Client: The site on ParE, a bacterial plasmid stabilization protein, is mostly hydrophobic, with polar and charged groups around it. How can a minibinder cover that surface and still satisfy those groups?

Consultant: It has to weigh nonpolar burial against hydrogen bonding, position by position. All structures and outcomes here are model predictions, plausible but unconfirmed by experiment.

Client: The target sequence is: MTAYGLSLAAEDDLRGIWRYTYDTWGAEQADKYFDQIEACCDAVGAGRARYKSFSALPDGVQIHRCERHYIVWLVGERPIIIAILHERMDFVQRLKDRF

The starting 65-residue binder is: NFNENNPRGNLEMFLYIIAGLAAHPEDRAIAIMLLEASLAKQAKSPDFDEEIYRQYEALLEKVRQ

Computed backbone of the complex, before any changes:
Amino acid sequence: MTAYGLSLAAEDDLRGIWRYTYDTWGAEQADKYFDQIEACCDAVGAGRARYKSFSALPDGVQIHRCERHYIVWLVGERPIIIAILHERMDFVQRLKDRF
Amino acid sequence: NFNENNPRGNLEMFLYIIAGLAAHPEDRAIAIMLLEASLAKQAKSPDFDEEIYRQYEALLEKVRQ
Repeated sequence: MTAYGLSLAAEDDLRGIWRYTYDTWGAEQADKYFDQIEACCDAVGAGRARYKSFSALPDGVQIHRCERHYIVWLVGERPIIIAILHERMDFVQRLKDRF
Repeated sequence: NFNENNPRGNLEMFLYIIAGLAAHPEDRAIAIMLLEASLAKQAKSPDFDEEIYRQYEALLEKVRQ
């Protein structure tokens, strides 16, 4: 039982990150990067993550930059991570692909 | 890019997050809660934007189905 939850969307994000880093730099680098992301998630769950809030995000949503990704979560006794987004992601193009 | 100086980009990121959540039935309640919170926040904003508000309302109706 982890100190944080993951939405299914966030699990998809993690899976995609692992696959991309594996395809680009190989298994060893993918494992290392995944461990870094997991450590950030643990920090979120423990309440130790530095965070920002943006006016564009609803209250109760926080964000933290972890390496080359943003981790987005719902605040609470057990935070729920809802997205893990690459810092240079093109959201306009990705929205077209998702709908 | 995600930053305070790019409000259109931040909106697009939020919509992307919602779309990802809504694609999973198990995440749908979270998507609804976030859209409801965003509608409430926009309704109280001194910079109220009717087009953004209607966009959130339309998306909320779709996600609730």

Each variant puts one mutation into the parent, the best binder so far. What does p.Glu4Val do?

Consultant: Predicted affinity is essentially unchanged. Valine rests against target Phe54 just as glutamate did in this binder loop, so the contact apparently needs no charge.

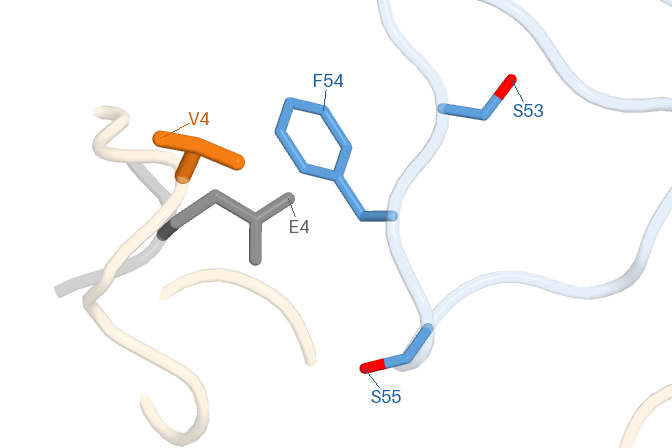
The p.Glu4Val site by target Ser53, Phe54 and Ser55, with the old side chain gray, the new one orange and target residues blue. Each close-up shows one of several predicted models, with close polar atoms joined by dashes; the discussion ignores those that don't recur across predictions.

Client: And next door, p.Asn3Asp?

Consultant: The predicted effect is neutral. Both side chains only graze target Phe54, which probably leaves the added charge little to influence.

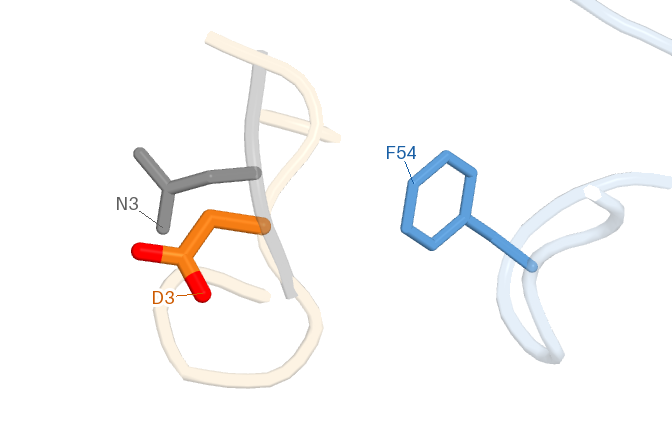
The p.Asn3Asp site with target Phe54.

Client: What about p.Glu26Ser, in the binder's second helix?

Consultant: Predicted binding holds steady. Glutamate lay against target Leu8, which the shorter serine hardly reaches, and binder Lys41 loses some packing with target Ser55. Neither contact seems decisive.

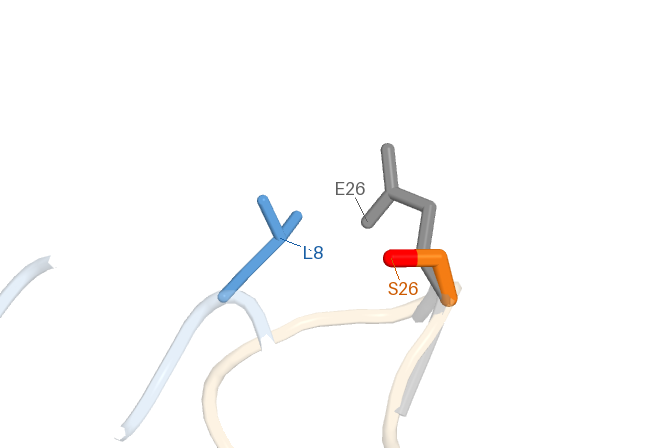
The p.Glu26Ser site with target Leu8.

Client: How does p.Glu4Ile compare with the parent?

Consultant: It is an equally good predicted binder. Isoleucine keeps target Phe54 and adds Ile63 and Tyr70, but binder Phe2 gives up Phe54 and Ile63 while picking up target Phe91. This looks like contacts changing hands without net gain.

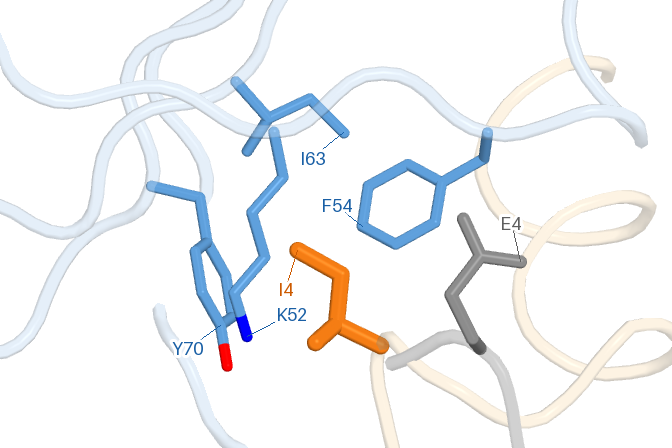
The p.Glu4Ile site with target Lys52, Phe54, Ile63 and Tyr70, the old binder overlaid on the new pose.

Client: What happens with p.Tyr16Phe, in the first helix?

Consultant: Predicted affinity stays level. The ring still nestles among target Leu85, Met89, Phe91, Arg94, Leu95 and Arg98. A side-chain hydrogen bond to Arg98 goes with the hydroxyl, while the backbone bond remains, suggesting that the hydroxyl is dispensable.

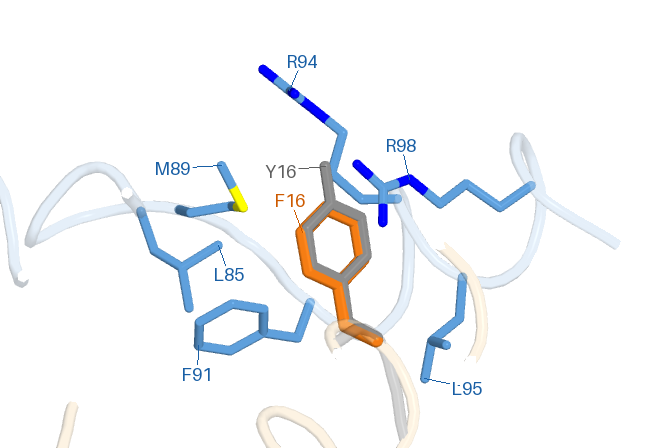
The p.Tyr16Phe site among target Leu85, Met89, Phe91, Arg94, Leu95 and Arg98.

Client: And p.Asp27Arg, in the second helix?

Consultant: It is a far poorer predicted binder, and the parent stands. Aspartate sat against target Ser7 and Leu8 and hydrogen-bonded to the backbone of Leu8 and Ala9. Arginine instead touches Ala9 and Ala83, forms a salt bridge with target Asp13 and bonds to the Ile82 backbone. The binder shifts, losing contacts with target Tyr70, Val92 and Leu85.

A short carboxylate suits the exposed backbone NH groups at the start of a helix. Arginine's side chain cannot accept those bonds, and its new partners apparently fail to compensate.

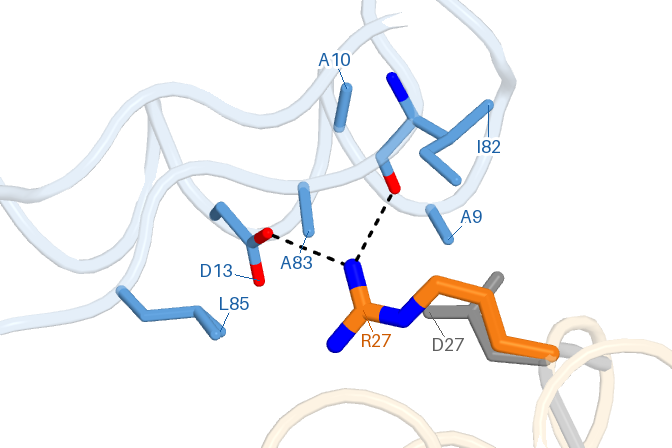
The p.Asp27Arg site with target Ala9, Ala10, Asp13, Ile82, Ala83 and Leu85, the old binder overlaid on the new pose.

Client: What does p.Phe2Asp do in the opening loop?

Consultant: The predicted effect is negligible. The ring's contacts with target Phe54, Ile63 and Tyr70 give way to a salt bridge with Lys52, while binder Met13 reaches Ile63. These gains may offset the lost burial.

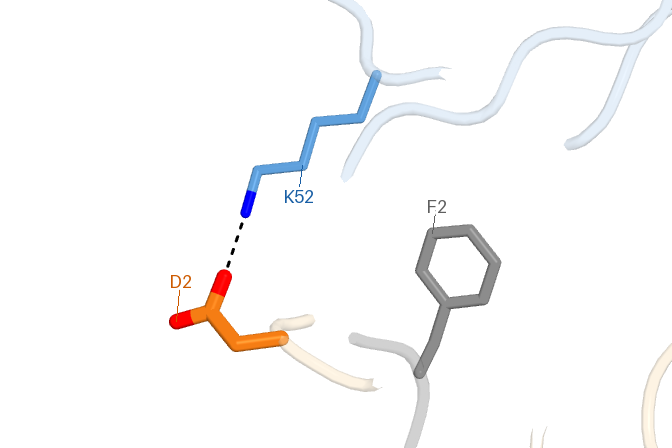
The p.Phe2Asp site with target Lys52, the old binder overlaid on the new pose.

Client: And p.Glu12Asp, in the first helix?

Consultant: Predicted binding is much the same. The shorter acid keeps both the charge and the contact with target Val92, so little changes chemically.

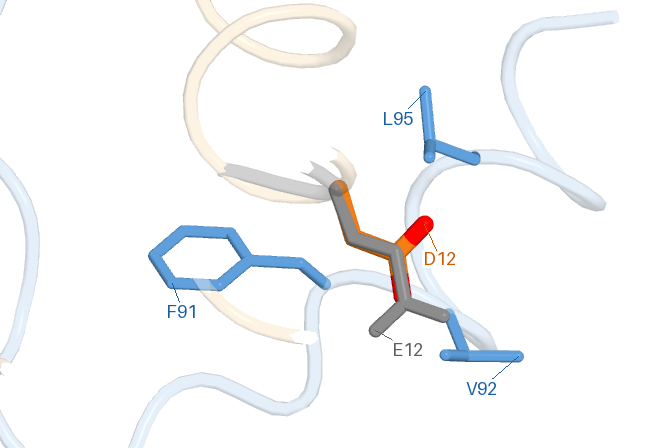
The p.Glu12Asp site with target Phe91, Val92 and Leu95.

Client: How does p.Ala43Lys fare, in the second helix?

Consultant: It is predicted to boost binding, and this variant becomes the parent. Neither alanine nor lysine touches the target consistently, so local contacts do not explain the gain. Elsewhere, binder Leu11, Phe14 and Ala37 now meet target Ala56, Val61 and Pro58, respectively, while contacts with target Val92 and Leu74 are lost. Any effect is presumably indirect.

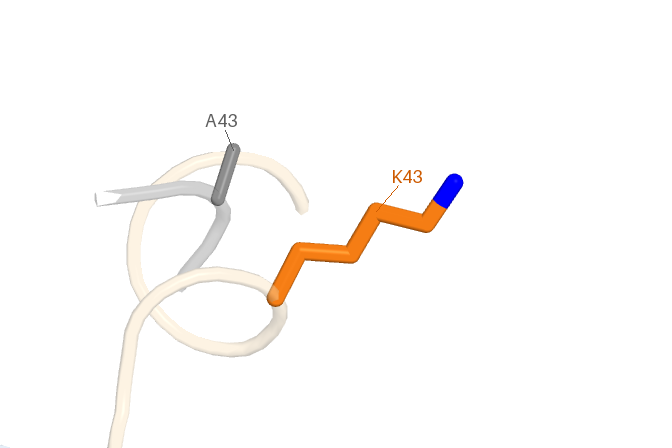
The p.Ala43Lys site, with no target residue near enough to draw.

Client: What about p.Phe14Leu, in the first helix?

Consultant: Predicted affinity rises, so this mutation joins Lys43 in the parent. Leucine keeps the ring's contacts with target Leu57 and Pro58 but lets go of Val61. Binder Asn10 now reaches Leu57, and binder Glu4 trades target Phe54 for hydrogen bonds with Ser55. A smaller hydrophobic side chain may let the binder settle better against this target loop.

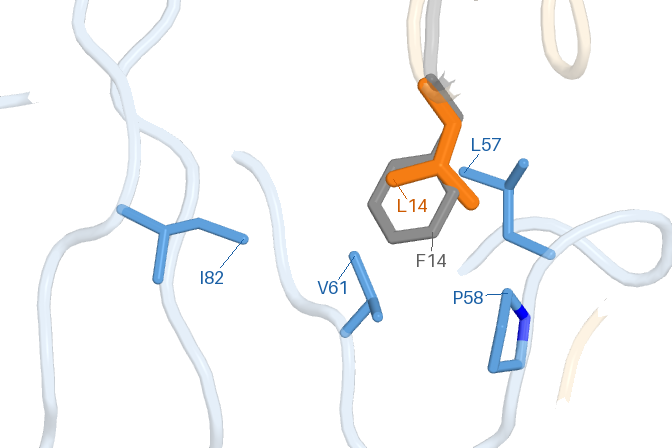
The p.Phe14Leu site with target Leu57, Pro58, Val61 and Ile82.

Client: And p.Asn1Gln, at the amino terminus?

Consultant: It is neither a better nor a poorer predicted binder. Asparagine hydrogen-bonded to target Tyr70, whereas the longer glutamine simply leans on it. That bond seems to contribute little.

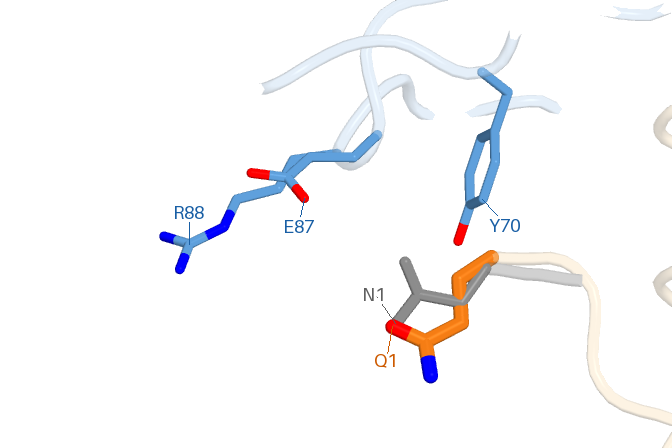
The p.Asn1Gln site with target Tyr70, Glu87 and Arg88.

Client: What comes of p.Ile30Leu, in the second helix?

Consultant: Predicted affinity hardly moves. Isoleucine only skimmed target Leu74, Ile80 and Ile82, while leucine makes firmer contact with Leu74. Either hydrophobic shape appears acceptable here.

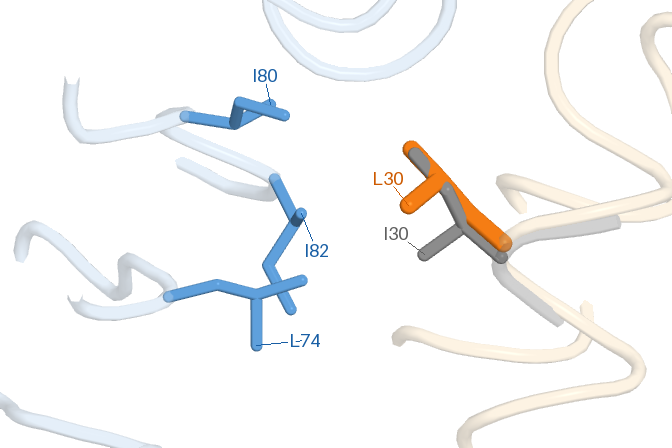
The p.Ile30Leu site with target Leu74, Ile80 and Ile82.

Client: And p.Met13Pro, in the first helix?

Consultant: The predicted effect is negative, so methionine stays. Proline still touches target Phe91, but binder Glu4 loses its hydrogen bonds with target Ser55, and binder Leu11 leaves target Ala56. New contacts with target Glu87, Phe54 and Leu74 do not make up for it. Proline lacks a backbone NH and may distort the helix that positions these residues.

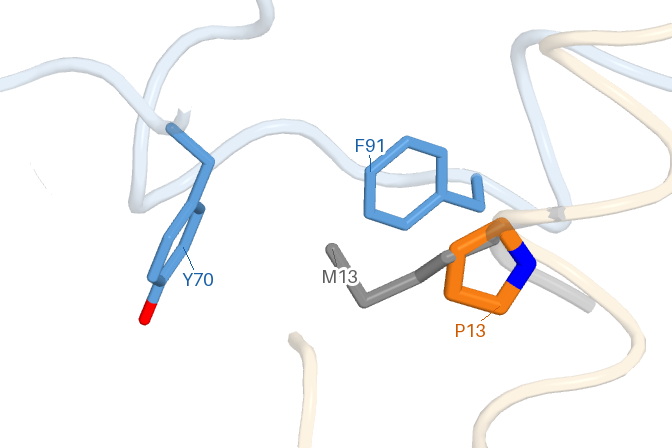
The p.Met13Pro site with target Tyr70 and Phe91.

Client: How about p.Asn10Leu, earlier in that helix?

Consultant: Predicted binding is comparable to the parent's. Leucine keeps target Leu57 and adds Phe54 and Ala56, but binder Phe2 withdraws from target Leu57, Ile63 and Val72. Burial gained in one place may be surrendered in another.

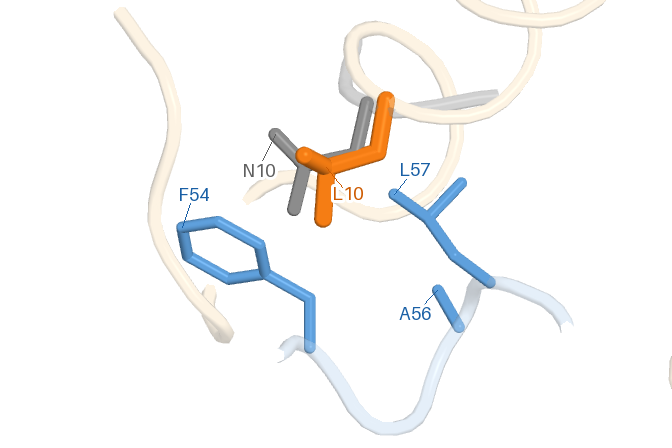
The p.Asn10Leu site with target Phe54, Ala56 and Leu57.

Client: What does p.Lys62Gln do in the third helix?

Consultant: It has no appreciable predicted effect. Neither side chain has a lasting contact with the target, and the charge seems unimportant here.

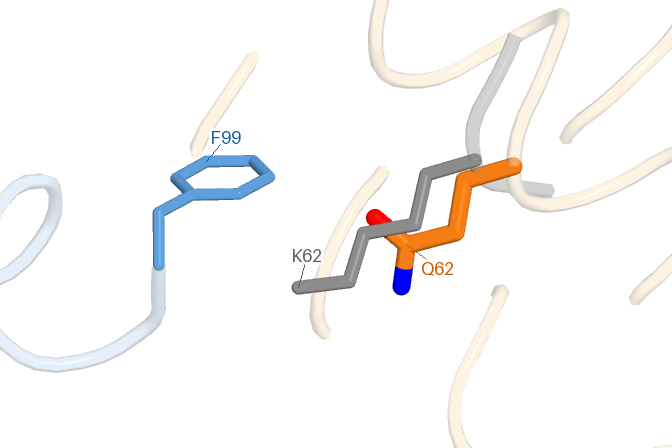
The p.Lys62Gln site with target Phe99.

Client: And p.Phe2Pro?

Consultant: Predicted affinity remains about the same. Proline keeps target Phe54, Ile63 and Tyr70 but not Leu57 or Val72, while binder Met13 gains target Ile63 and Leu85. As with aspartate at this position, methionine may take up the slack.

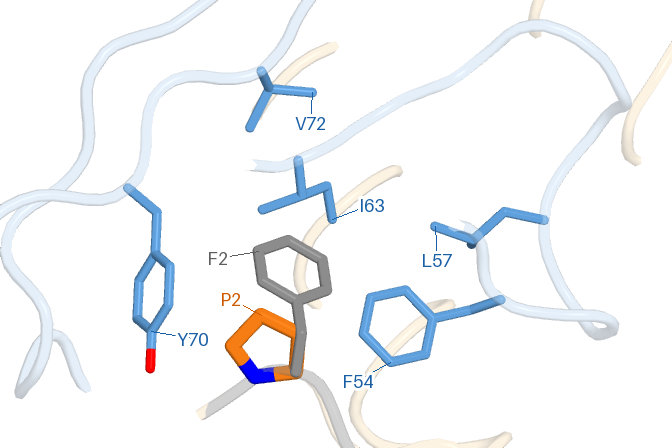
The p.Phe2Pro site with target Phe54, Leu57, Ile63, Tyr70 and Val72.

Client: Which design comes out best overall?

Consultant: The one carrying p.Ala43Lys and p.Phe14Leu. It is a far better predicted binder than the starting design, and its interface is modelled with confidence.

Its sequence is: NFNENNPRGNLEMLLYIIAGLAAHPEDRAIAIMLLEASLAKQKKSPDFDEEIYRQYEALLEKVRQ

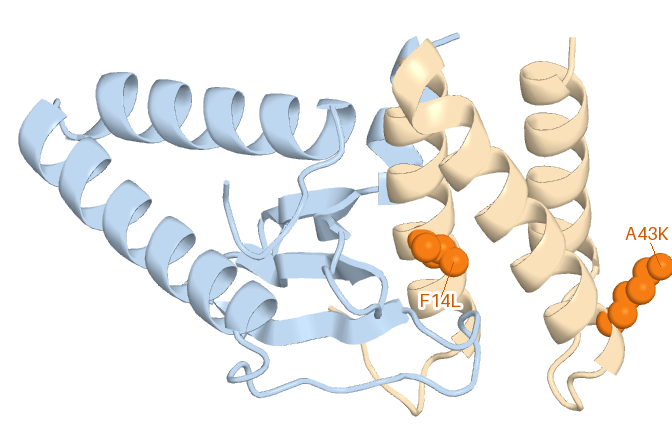
The final complex, with the target pale blue, the binder pale orange and side chains that differ from the start as orange spheres.

Client: So what does this target want from a binder?

Consultant: The predictions favor a hydrophobic first helix flanked by polar anchors. On the binder, leucine is preferred to phenylalanine at position 14, against target Leu57 and Pro58. Position 16 takes either tyrosine or phenylalanine beside target Phe91 and Leu95, and Met13 also touches Phe91. Binder Leu15, Ile17 and Leu21 extend the nonpolar face, though no variant tests them.

Among the polar groups, the predictions favor keeping the short, acidic Asp27 against the backbone of target Leu8 and Ala9. Binder His24 bonds to target Asp12, and binder Lys41 pairs with target Asp59, both also untested. Lysine is favored at binder position 43, for reasons that remain unclear.

The binder's opening loop tolerates varied side chains, and extra hydrophobic contact at positions 4 or 10 brings no predicted gain. The changes to avoid are arginine at position 27, which displaces the modelled binder, and proline at position 13, within the main contact helix.